Engineer: The target is EthD, an ethyl tert-butyl ether degradation protein from Pseudomonadaceae: MYCVTVIYPRAEDGHFDFDYYRNQHIPHILKLLGDNVQRVELRRGLQAVDGTPAPFHCLLNTHILSAEQFQSVMAANADWVANDIPRYTNLQPIIQIDEIL

The starting binder is an antibody Fv: VH: EVQLVQSGAEVKKPGESLKISCKGSGYWFSLDKIGWVRQMPGKGLEWMGIIYLIFNVARYSPSFQGQVTISADKSITTAYLQWSSLKASDTAMYYCAREQRQRDMEAVDLWGQGTLVTVSS VL: DIVMTQTPLSSPVTLGQPASISCRSSQSLVDSHGDTYLSWLQQRPGQPPRLLIYEASNRYSGVPDRFSGSGAGTDFTLKISRVEAEDVGVYYCMQLFQLPRTFGGGTKVEIK

The predicted pose of the binder on its target:
Amino acid sequence: MYCVTVIYPRAEDGHFDFDYYRNQHIPHILKLLGDNVQRVELRRGLQAVDGTPAPFHCLLNTHILSAEQFQSVMAANADWVANDIPRYTNLQPIIQIDEIL
Amino acid sequence: EVQLVQSGAEVKKPGESLKISCKGSGYWFSLDKIGWVRQMPGKGLEWMGIIYLIFNVARYSPSFQGQVTISADKSITTAYLQWSSLKASDTAMYYCAREQRQRDMEAVDLWGQGTLVTVSS
Amino acid sequence: DIVMTQTPLSSPVTLGQPASISCRSSQSLVDSHGDTYLSWLQQRPGQPPRLLIYEASNRYSGVPDRFSGSGAGTDFTLKISRVEAEDVGVYYCMQLFQLPRTFGGGTKVEIK
Repeated sequence: MYCVTVIYPRAEDGHFDFDYYRNQHIPHILKLLGDNVQRVELRRGLQAVDGTPAPFHCLLNTHILSAEQFQSVMAANADWVANDIPRYTNLQPIIQIDEIL
Repeated sequence: EVQLVQSGAEVKKPGESLKISCKGSGYWFSLDKIGWVRQMPGKGLEWMGIIYLIFNVARYSPSFQGQVTISADKSITTAYLQWSSLKASDTAMYYCAREQRQRDMEAVDLWGQGTLVTVSS
Repeated sequence: DIVMTQTPLSSPVTLGQPASISCRSSQSLVDSHGDTYLSWLQQRPGQPPRLLIYEASNRYSGVPDRFSGSGAGTDFTLKISRVEAEDVGVYYCMQLFQLPRTFGGGTKVEIK
């Protein structure tokens, strides 16, 4: 079991449209990944534990069975993904594939 | 000020390998894309392929699939176009170009100066 | 692949007179969000291409207002209201709707 973690770090003048992300972007990605997807969790950053601004504005975890299928699907749809992200944010995503221990 | 600066002109023989470069002078955003365009002598523009920096994935025109390799090194803001075995028909001008999407703007807004490749026996 | 058909191949124009270039795509270039993925490029002699018009009708920064783009769906037009000597070159339409990206065959604008 693997997790794809997408992090949007906070940036000066950052903007993030959670309604578009939740209702447009994520559903499209889940459709492309199909049965590979086991669980999805979307988080909005509130603050750091010390009370300073949240270092991550948005975090998405997607649990998947196959990292190879994920990579293949993203490669085949790279143009759509790259073009859709600016529709909901000016933040630069960091994407990591994890093994669930 | 963002620029794309390409490597210098090349004179090669058929069968030789070649790797030409396209260096950005500014920061590359993960959502930026770098395309390669061929222009044969006296001819129009031909799209060869593109690299998506976000996934480090190249996609190719069917005419160029298997003919060239497109790659990038984000740490030095440089994209590459590579041949394992040049043909005389590869003689052309080669441009790199940045394709950028910002909210309402999808365009190839920045072009390199070109690299002339001459392949002759 | 989306075929882009440009006319005319050559447009000789008297200085100060208008020029009009047509581009037709083999399918619609409009996505589900209503955005149109058509750009116009200019290539002056001996120079790389440069962007003139994006999304069918928007002038890129620094492009003179004598250049205008119009059209929707599959039929697009680039107009130069008053051709100047610096406008000599080859003009290309380009679709960015899908992969592979494709260009029109080019239109040479020249002073007669």

Where do they meet?

Analyst: Mostly along a helical stretch of the target, from Met74 to Arg87, with each chain numbered sequentially. Target Asp79 forms salt bridges with VH Lys33 and VL Arg101, and a hydrogen bond with VH Tyr52. Target Arg87 pairs with VL Asp31 and Asp35. VH Ile54 and Phe55 cover a hydrophobic patch, while CDR-H1 reaches Gln92 in a target loop. These structures and every change in binding are computed predictions, unconfirmed by measurement.

Engineer: Is VH Arg59Met harmful or helpful?

Analyst: Neither, according to the prediction, so the parent stays. In CDR-H2, the arginine donates a hydrogen bond to the backbone of target Ala76. Methionine cannot, and only grazes target Ala75. VH Leu31 also loses its contact with target Pro86, but neither loss seems costly.

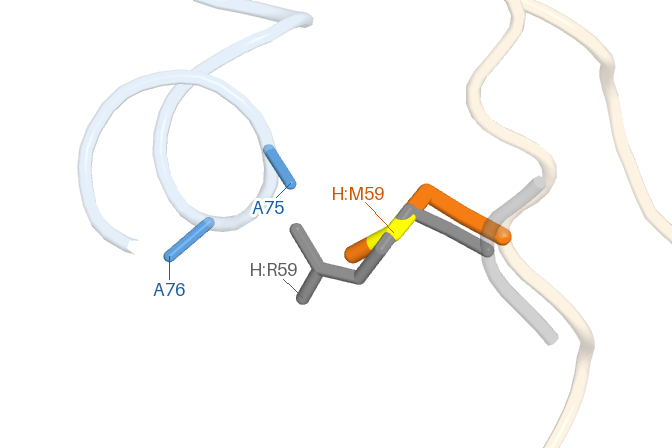
VH Arg59Met beside target Ala75 and Ala76, with the old side chain gray, the new one orange and target residues blue. Dashes in these pictures mark polar contacts in a single prediction; a bond that most other predictions lack is treated as absent in the text.

Engineer: Does VH Arg59Leu strengthen the binder's hold?

Analyst: No, predicted binding stays roughly where it was, and the parent is kept. Leucine gives up the bond to target Ala76 and makes no lasting contact, while VH Arg101 gains a hydrogen bond to the backbone of target Asn83. The original bond again looks dispensable.

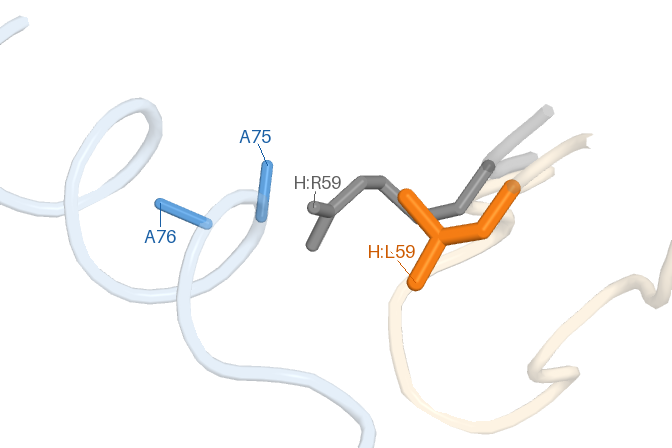
VH Arg59Leu beside target Ala75 and Ala76.

Engineer: Does the VH Phe29Ser design hold on more tightly?

Analyst: Seemingly yes, as modelled, and it becomes the parent. The phenylalanine in CDR-H1 rests against target Gln92, whereas serine forms a hydrogen bond with it. A small hydroxyl group probably suits that polar loop residue better than an aromatic ring does.

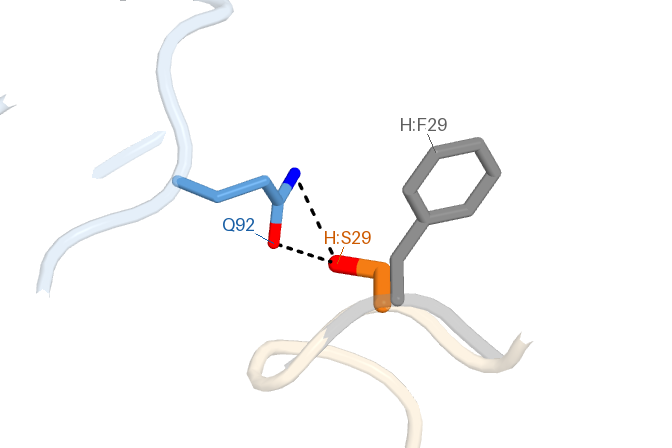
VH Phe29Ser next to target Gln92.

Engineer: What is your best estimate for VH Tyr52Leu with VL Arg101Ser: do they strengthen, weaken or preserve binding?

Analyst: They weaken it, by this prediction. Leucine still lies against target Ala78 and Asp79 but lacks tyrosine's hydrogen bond to Asp79, and serine in CDR-L3 drops the salt bridge to that same aspartate. VH Lys33 loses its bridge too, although VH Arg59 gains one. Poorer pairing of the carboxylate is a likely cause, but neither mutation can be blamed alone.

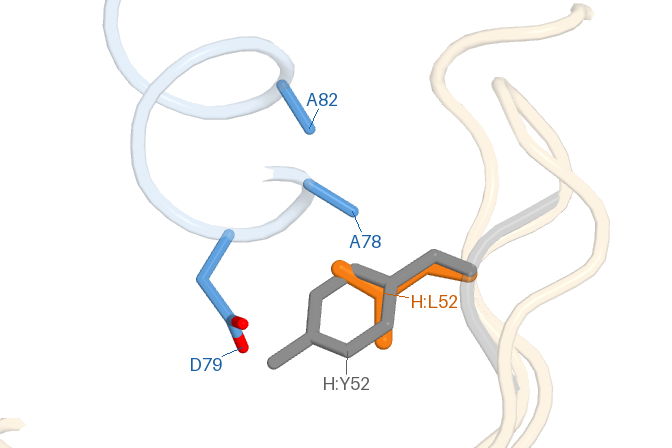
VH Tyr52Leu with target Ala78, Asp79 and Ala82.

Engineer: With VH Phe55Tyr and VH Arg101Tyr, does the binder still hold on as well as before?

Analyst: No, it is predicted to hold less well. VH Tyr55 keeps the contacts with target Met74, Ala78 and Val81 and adds Ile95. VH Tyr101, in CDR-H3, stays against target Asn83 and Pro86 and removes a positive charge near target Arg87. Those changes look harmless, so the contacts leave the decline unexplained.

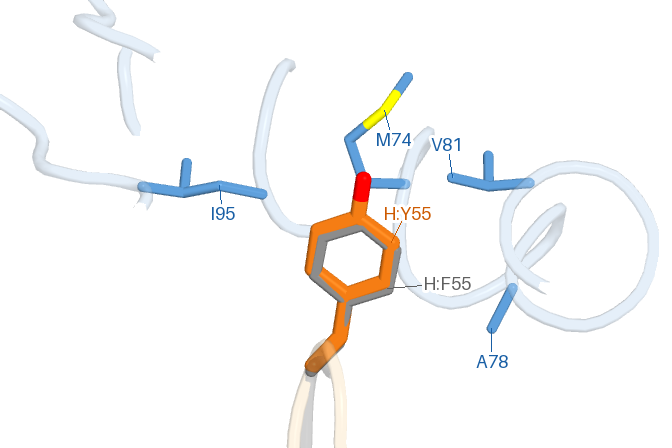
VH Phe55Tyr among target Met74, Ala78, Val81 and Ile95.

Engineer: Is VH Arg59Ile better, worse or the same as the parent?

Analyst: Worse, in computed binding. In this parent the arginine only brushes target Ala75 and Ala76, and isoleucine brushes Ala75, a difference that explains little. Since methionine and leucine are tolerated in the starting design, isoleucine's branching close to the backbone may matter, or the changed parent may.

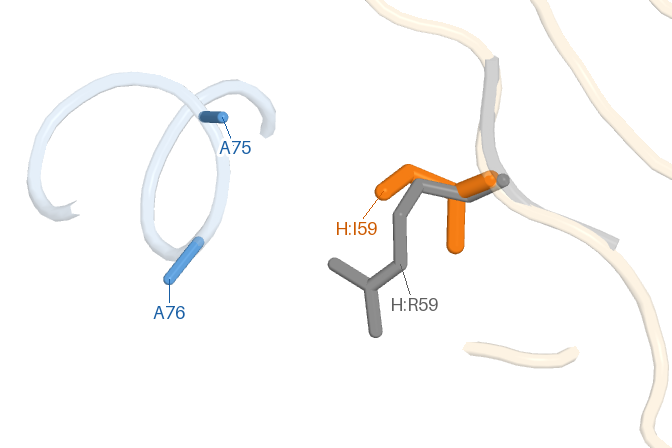
VH Arg59Ile beside target Ala75 and Ala76.

Engineer: Is VH Ile54Tyr harmful or helpful?

Analyst: Very harmful, the prediction suggests. The isoleucine in CDR-H2 sits against Ile95 on a target strand. With tyrosine, the binder cannot be placed reliably, so its new contacts are unknown. The long, polar-tipped ring may be too large for this spot.

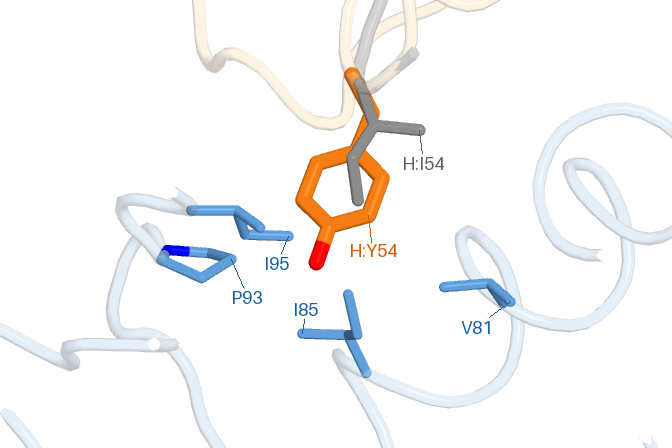
VH Ile54Tyr with target Val81, Ile85, Pro93 and Ile95.

Engineer: Does a design with VH Arg103Ile and VH Asp104Trp hold on more tightly?

Analyst: Seemingly not; its modelled grip loosens sharply. In CDR-H3, the arginine skims target Pro86 and Arg87, and isoleucine skims target His15 and Pro86. Neither residue at VH 104 makes a stable contact. Such faint contacts do not explain the loss, though replacing charged residues with hydrophobic ones might disturb the loop.

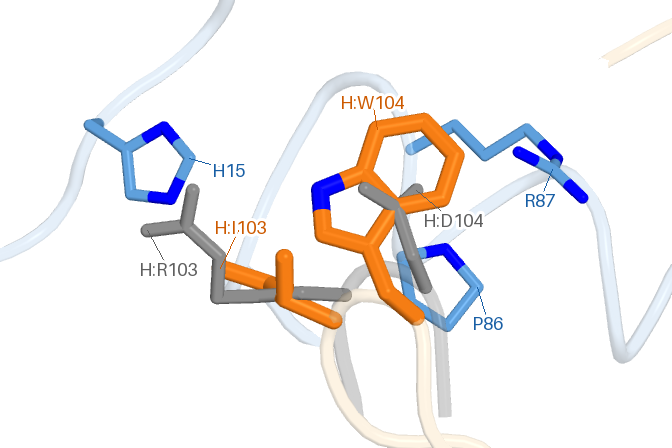
VH Arg103Ile and Asp104Trp with target His15, Pro86 and Arg87.

Engineer: Would you estimate that VH Gln102Thr with VH Glu106Asn strengthens, weakens or preserves binding?

Analyst: Strengthens it greatly, by this prediction, and both CDR-H3 mutations enter the parent. Threonine lightly touches target Pro86, where glutamine has no regular partner. The glutamate lies near target Asp79, negative against negative, while asparagine is neutral and makes no firm contact here. Relief of that repulsion is a plausible reason, although the mutations are not tested separately.

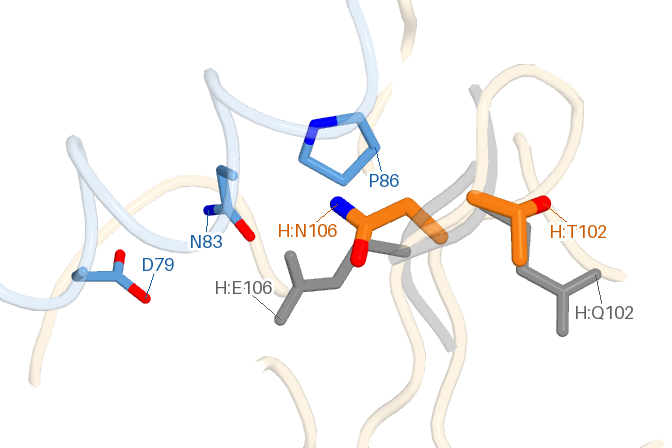
VH Gln102Thr and Glu106Asn with target Asp79, Asn83 and Pro86.

Engineer: Does the VL Asp31Pro design still hold on as well as before?

Analyst: No, its expected hold is far weaker. The aspartate in CDR-L1 forms a salt bridge with target Arg87, and proline offers no contact in its place. VL His33 also loses its hydrogen bond to target Tyr20. Both the missing charge and proline's constraint on the backbone could contribute.

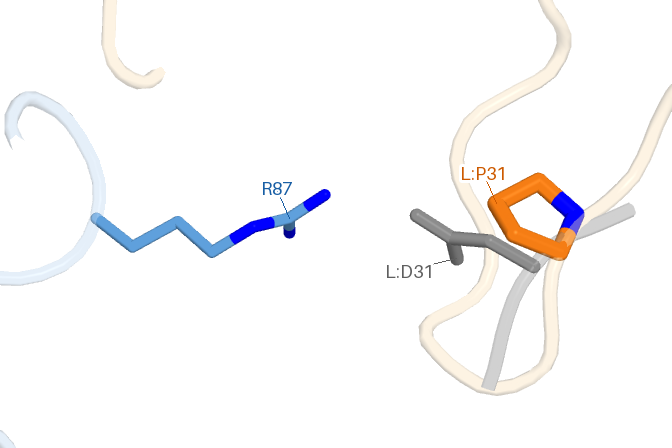
VL Asp31Pro beside target Arg87.

Engineer: Is VH Lys33Ser with VH Arg59His better, worse or the same as the parent?

Analyst: Better, in predicted binding, and this design is the new parent. Serine gives up the lysine's salt bridge to target Asp79 and hydrogen bond to target Asn83. Histidine trades the arginine's backbone bond at target Ala76 for one at Ala75, while leaning on Ala76.

Meanwhile, VH Arg101 leaves target Pro86 and the like charge of Arg87. It now bridges to Asp79, lies against Ala82 and hydrogen-bonds to Asn83. It appears to take over the lysine's role, though neither mutation can claim the gain alone.

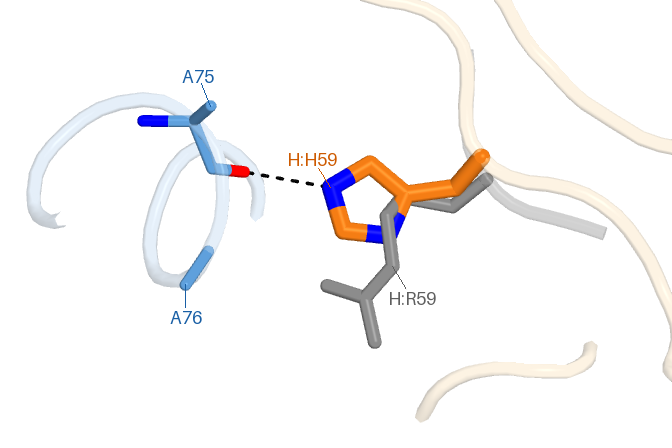
VH Arg59His beside target Ala75 and Ala76.

Engineer: Are VH Ile54Leu and VH Phe55Leu together harmful or helpful?

Analyst: Neither, as computed, so the parent stands. VH Leu54 keeps target Ile95 and adds Pro93, while VH Leu55 keeps target Met74 and Ala78 but loses Val81. VH Tyr27 replaces VH Ser29 in bonding to target Gln92. The patch seems to accept some reshaping of its hydrophobic cover.

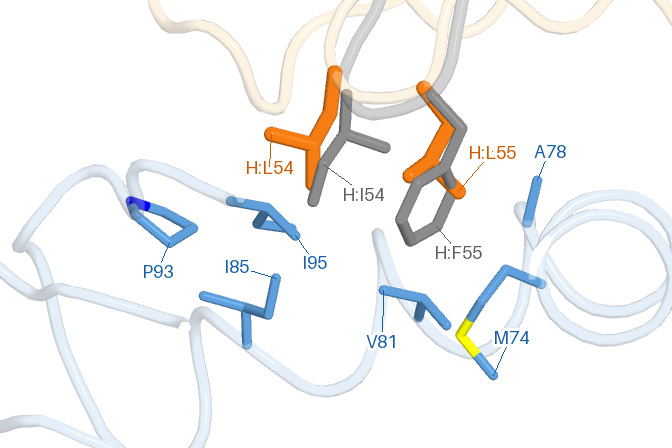
VH Ile54Leu and Phe55Leu with target Met74, Ala78, Val81, Pro93 and Ile95.

Engineer: Does VH Arg101Thr strengthen the binder's hold?

Analyst: No, predicted binding gets much weaker. Threonine still touches target Asn83, but the arginine's hydrogen bond to it is gone, along with the salt bridge to target Asp79 and the contact with Ala82. A short, neutral side chain presumably lacks both the reach and the charge.

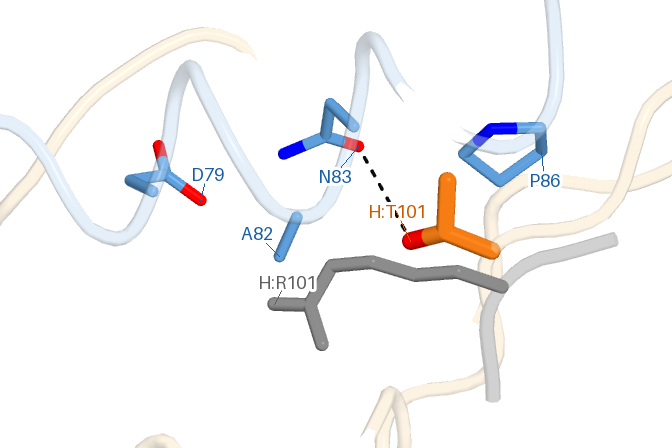
VH Arg101Thr with target Asp79, Ala82, Asn83 and Pro86.

Engineer: Does the VH Arg101Phe design hold on more tightly?

Analyst: Seemingly not; its computed grip loosens greatly. Of the arginine's contacts, phenylalanine keeps only the packing against target Asn83. Hydrogen bonds from VH Ser30 to target Gln92 and from VH Asn106 to target Asn83 also disappear, although VH Leu31 gains target Pro93. Taken with threonine, this suggests that bulk cannot replace arginine's charge and hydrogen bonding.

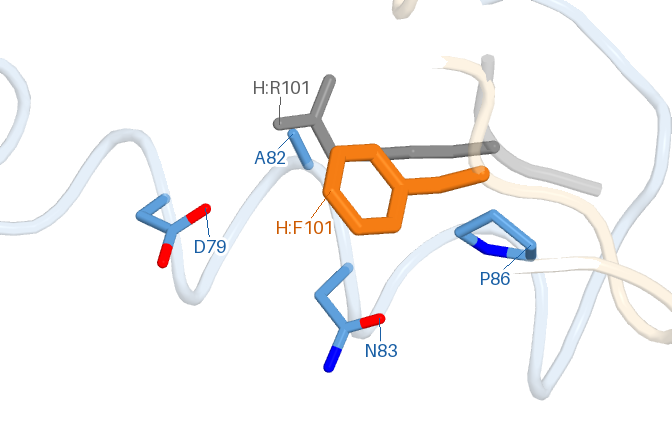
VH Arg101Phe with target Asp79, Ala82, Asn83 and Pro86.

Engineer: By your best estimate, do VH Tyr52Asn and VH Phe55Ser strengthen, weaken or preserve binding?

Analyst: They weaken it severely, by this prediction. In the parent, these rings cover target Met74, Ala78, Asp79, Val81 and Ala82, and the tyrosine bonds to Asp79. The design has no dependable bound arrangement to inspect, but small polar side chains would probably leave that helical face poorly covered.

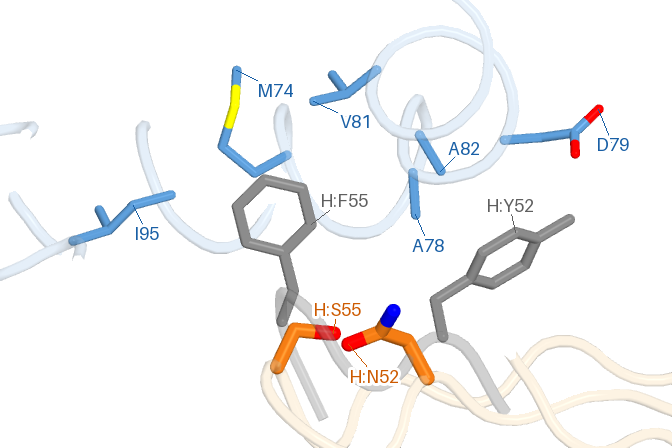
VH Tyr52Asn and Phe55Ser laid onto the parent's pose, with target Met74, Ala78, Asp79, Val81, Ala82 and Ile95.

Engineer: With VH Arg103Phe and VL Arg101Asp, does the binder hold on as well as before?

Analyst: No, it is expected to hold far less well. VH Arg103 only grazes target His15, Pro86 and Arg87, whereas VL Arg101 bridges to target Asp79. The new geometry is too uncertain to read. Placing a negative charge by that aspartate is a likely problem, but the phenylalanine may contribute too.

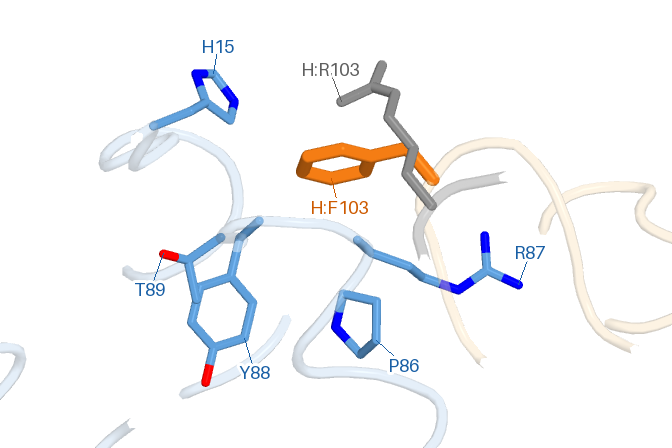
VH Arg103Phe with target His15, Pro86, Arg87, Tyr88 and Thr89.

Engineer: Is VH Ser30Thr with VH Val108Arg better, worse or the same as the parent?

Analyst: About the same in modelled binding, so neither is carried forward. Threonine preserves serine's hydroxyl and its hydrogen bonding to target Gln92, including through the backbone. At VH 108 in CDR-H3, neither valine nor arginine consistently meets the target.

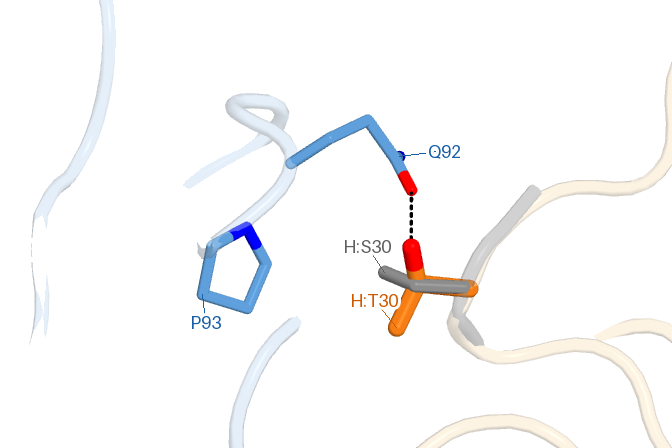
VH Ser30Thr beside target Gln92 and Pro93.

Engineer: Which design ranks highest overall?

Analyst: The one carrying VH Phe29Ser, Lys33Ser, Arg59His, Gln102Thr and Glu106Asn, with VL unchanged. Its interface is confidently modelled, and it is predicted to bind far better than the start.

Its sequence is: VH: EVQLVQSGAEVKKPGESLKISCKGSGYWSSLDSIGWVRQMPGKGLEWMGIIYLIFNVAHYSPSFQGQVTISADKSITTAYLQWSSLKASDTAMYYCAREQRTRDMNAVDLWGQGTLVTVSS VL: DIVMTQTPLSSPVTLGQPASISCRSSQSLVDSHGDTYLSWLQQRPGQPPRLLIYEASNRYSGVPDRFSGSGAGTDFTLKISRVEAEDVGVYYCMQLFQLPRTFGGGTKVEIK

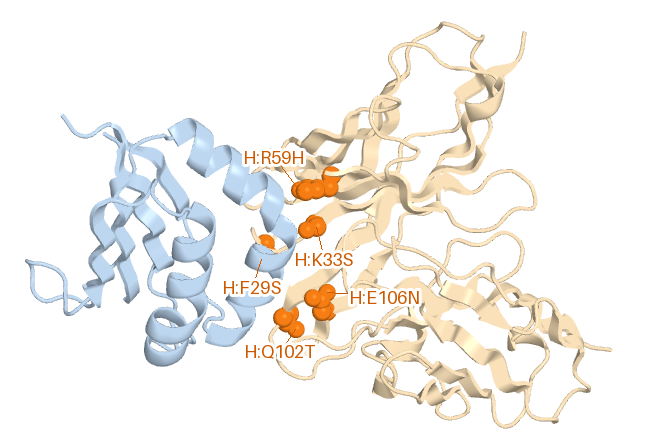
The whole final complex, with the target pale blue, the binder pale orange and side chains that differ from the start as orange spheres.

Engineer: What does this target want from a binder?

Analyst: The predictions favor complementary charges at target Asp79 and Arg87. Asp79 takes arginines at VH 101 and VL 101, plus the hydroxyl of VH Tyr52. Arg87 takes VL Asp31 and Asp35, supported by VL His33 and Tyr37.

They also favor hydrophobic cover from target Met74 and Ala78 across to Ile95, supplied by VH Ile54 and Phe55 or by leucines at both. Small hydroxyl side chains at VH 29 and 30 suit target Gln92. VH Thr102 with Asn106, and VH Ser33 with His59, are favored as pairs.

They disfavor tyrosine at VH 54, isoleucine at VH 59, proline at VL 31, small polar residues at VH 52 and 55 together, and bulky hydrophobic ones at VH 103 and 104 together. Replacing the arginines at target Asp79, or adding acidic residues near it, also looks best avoided.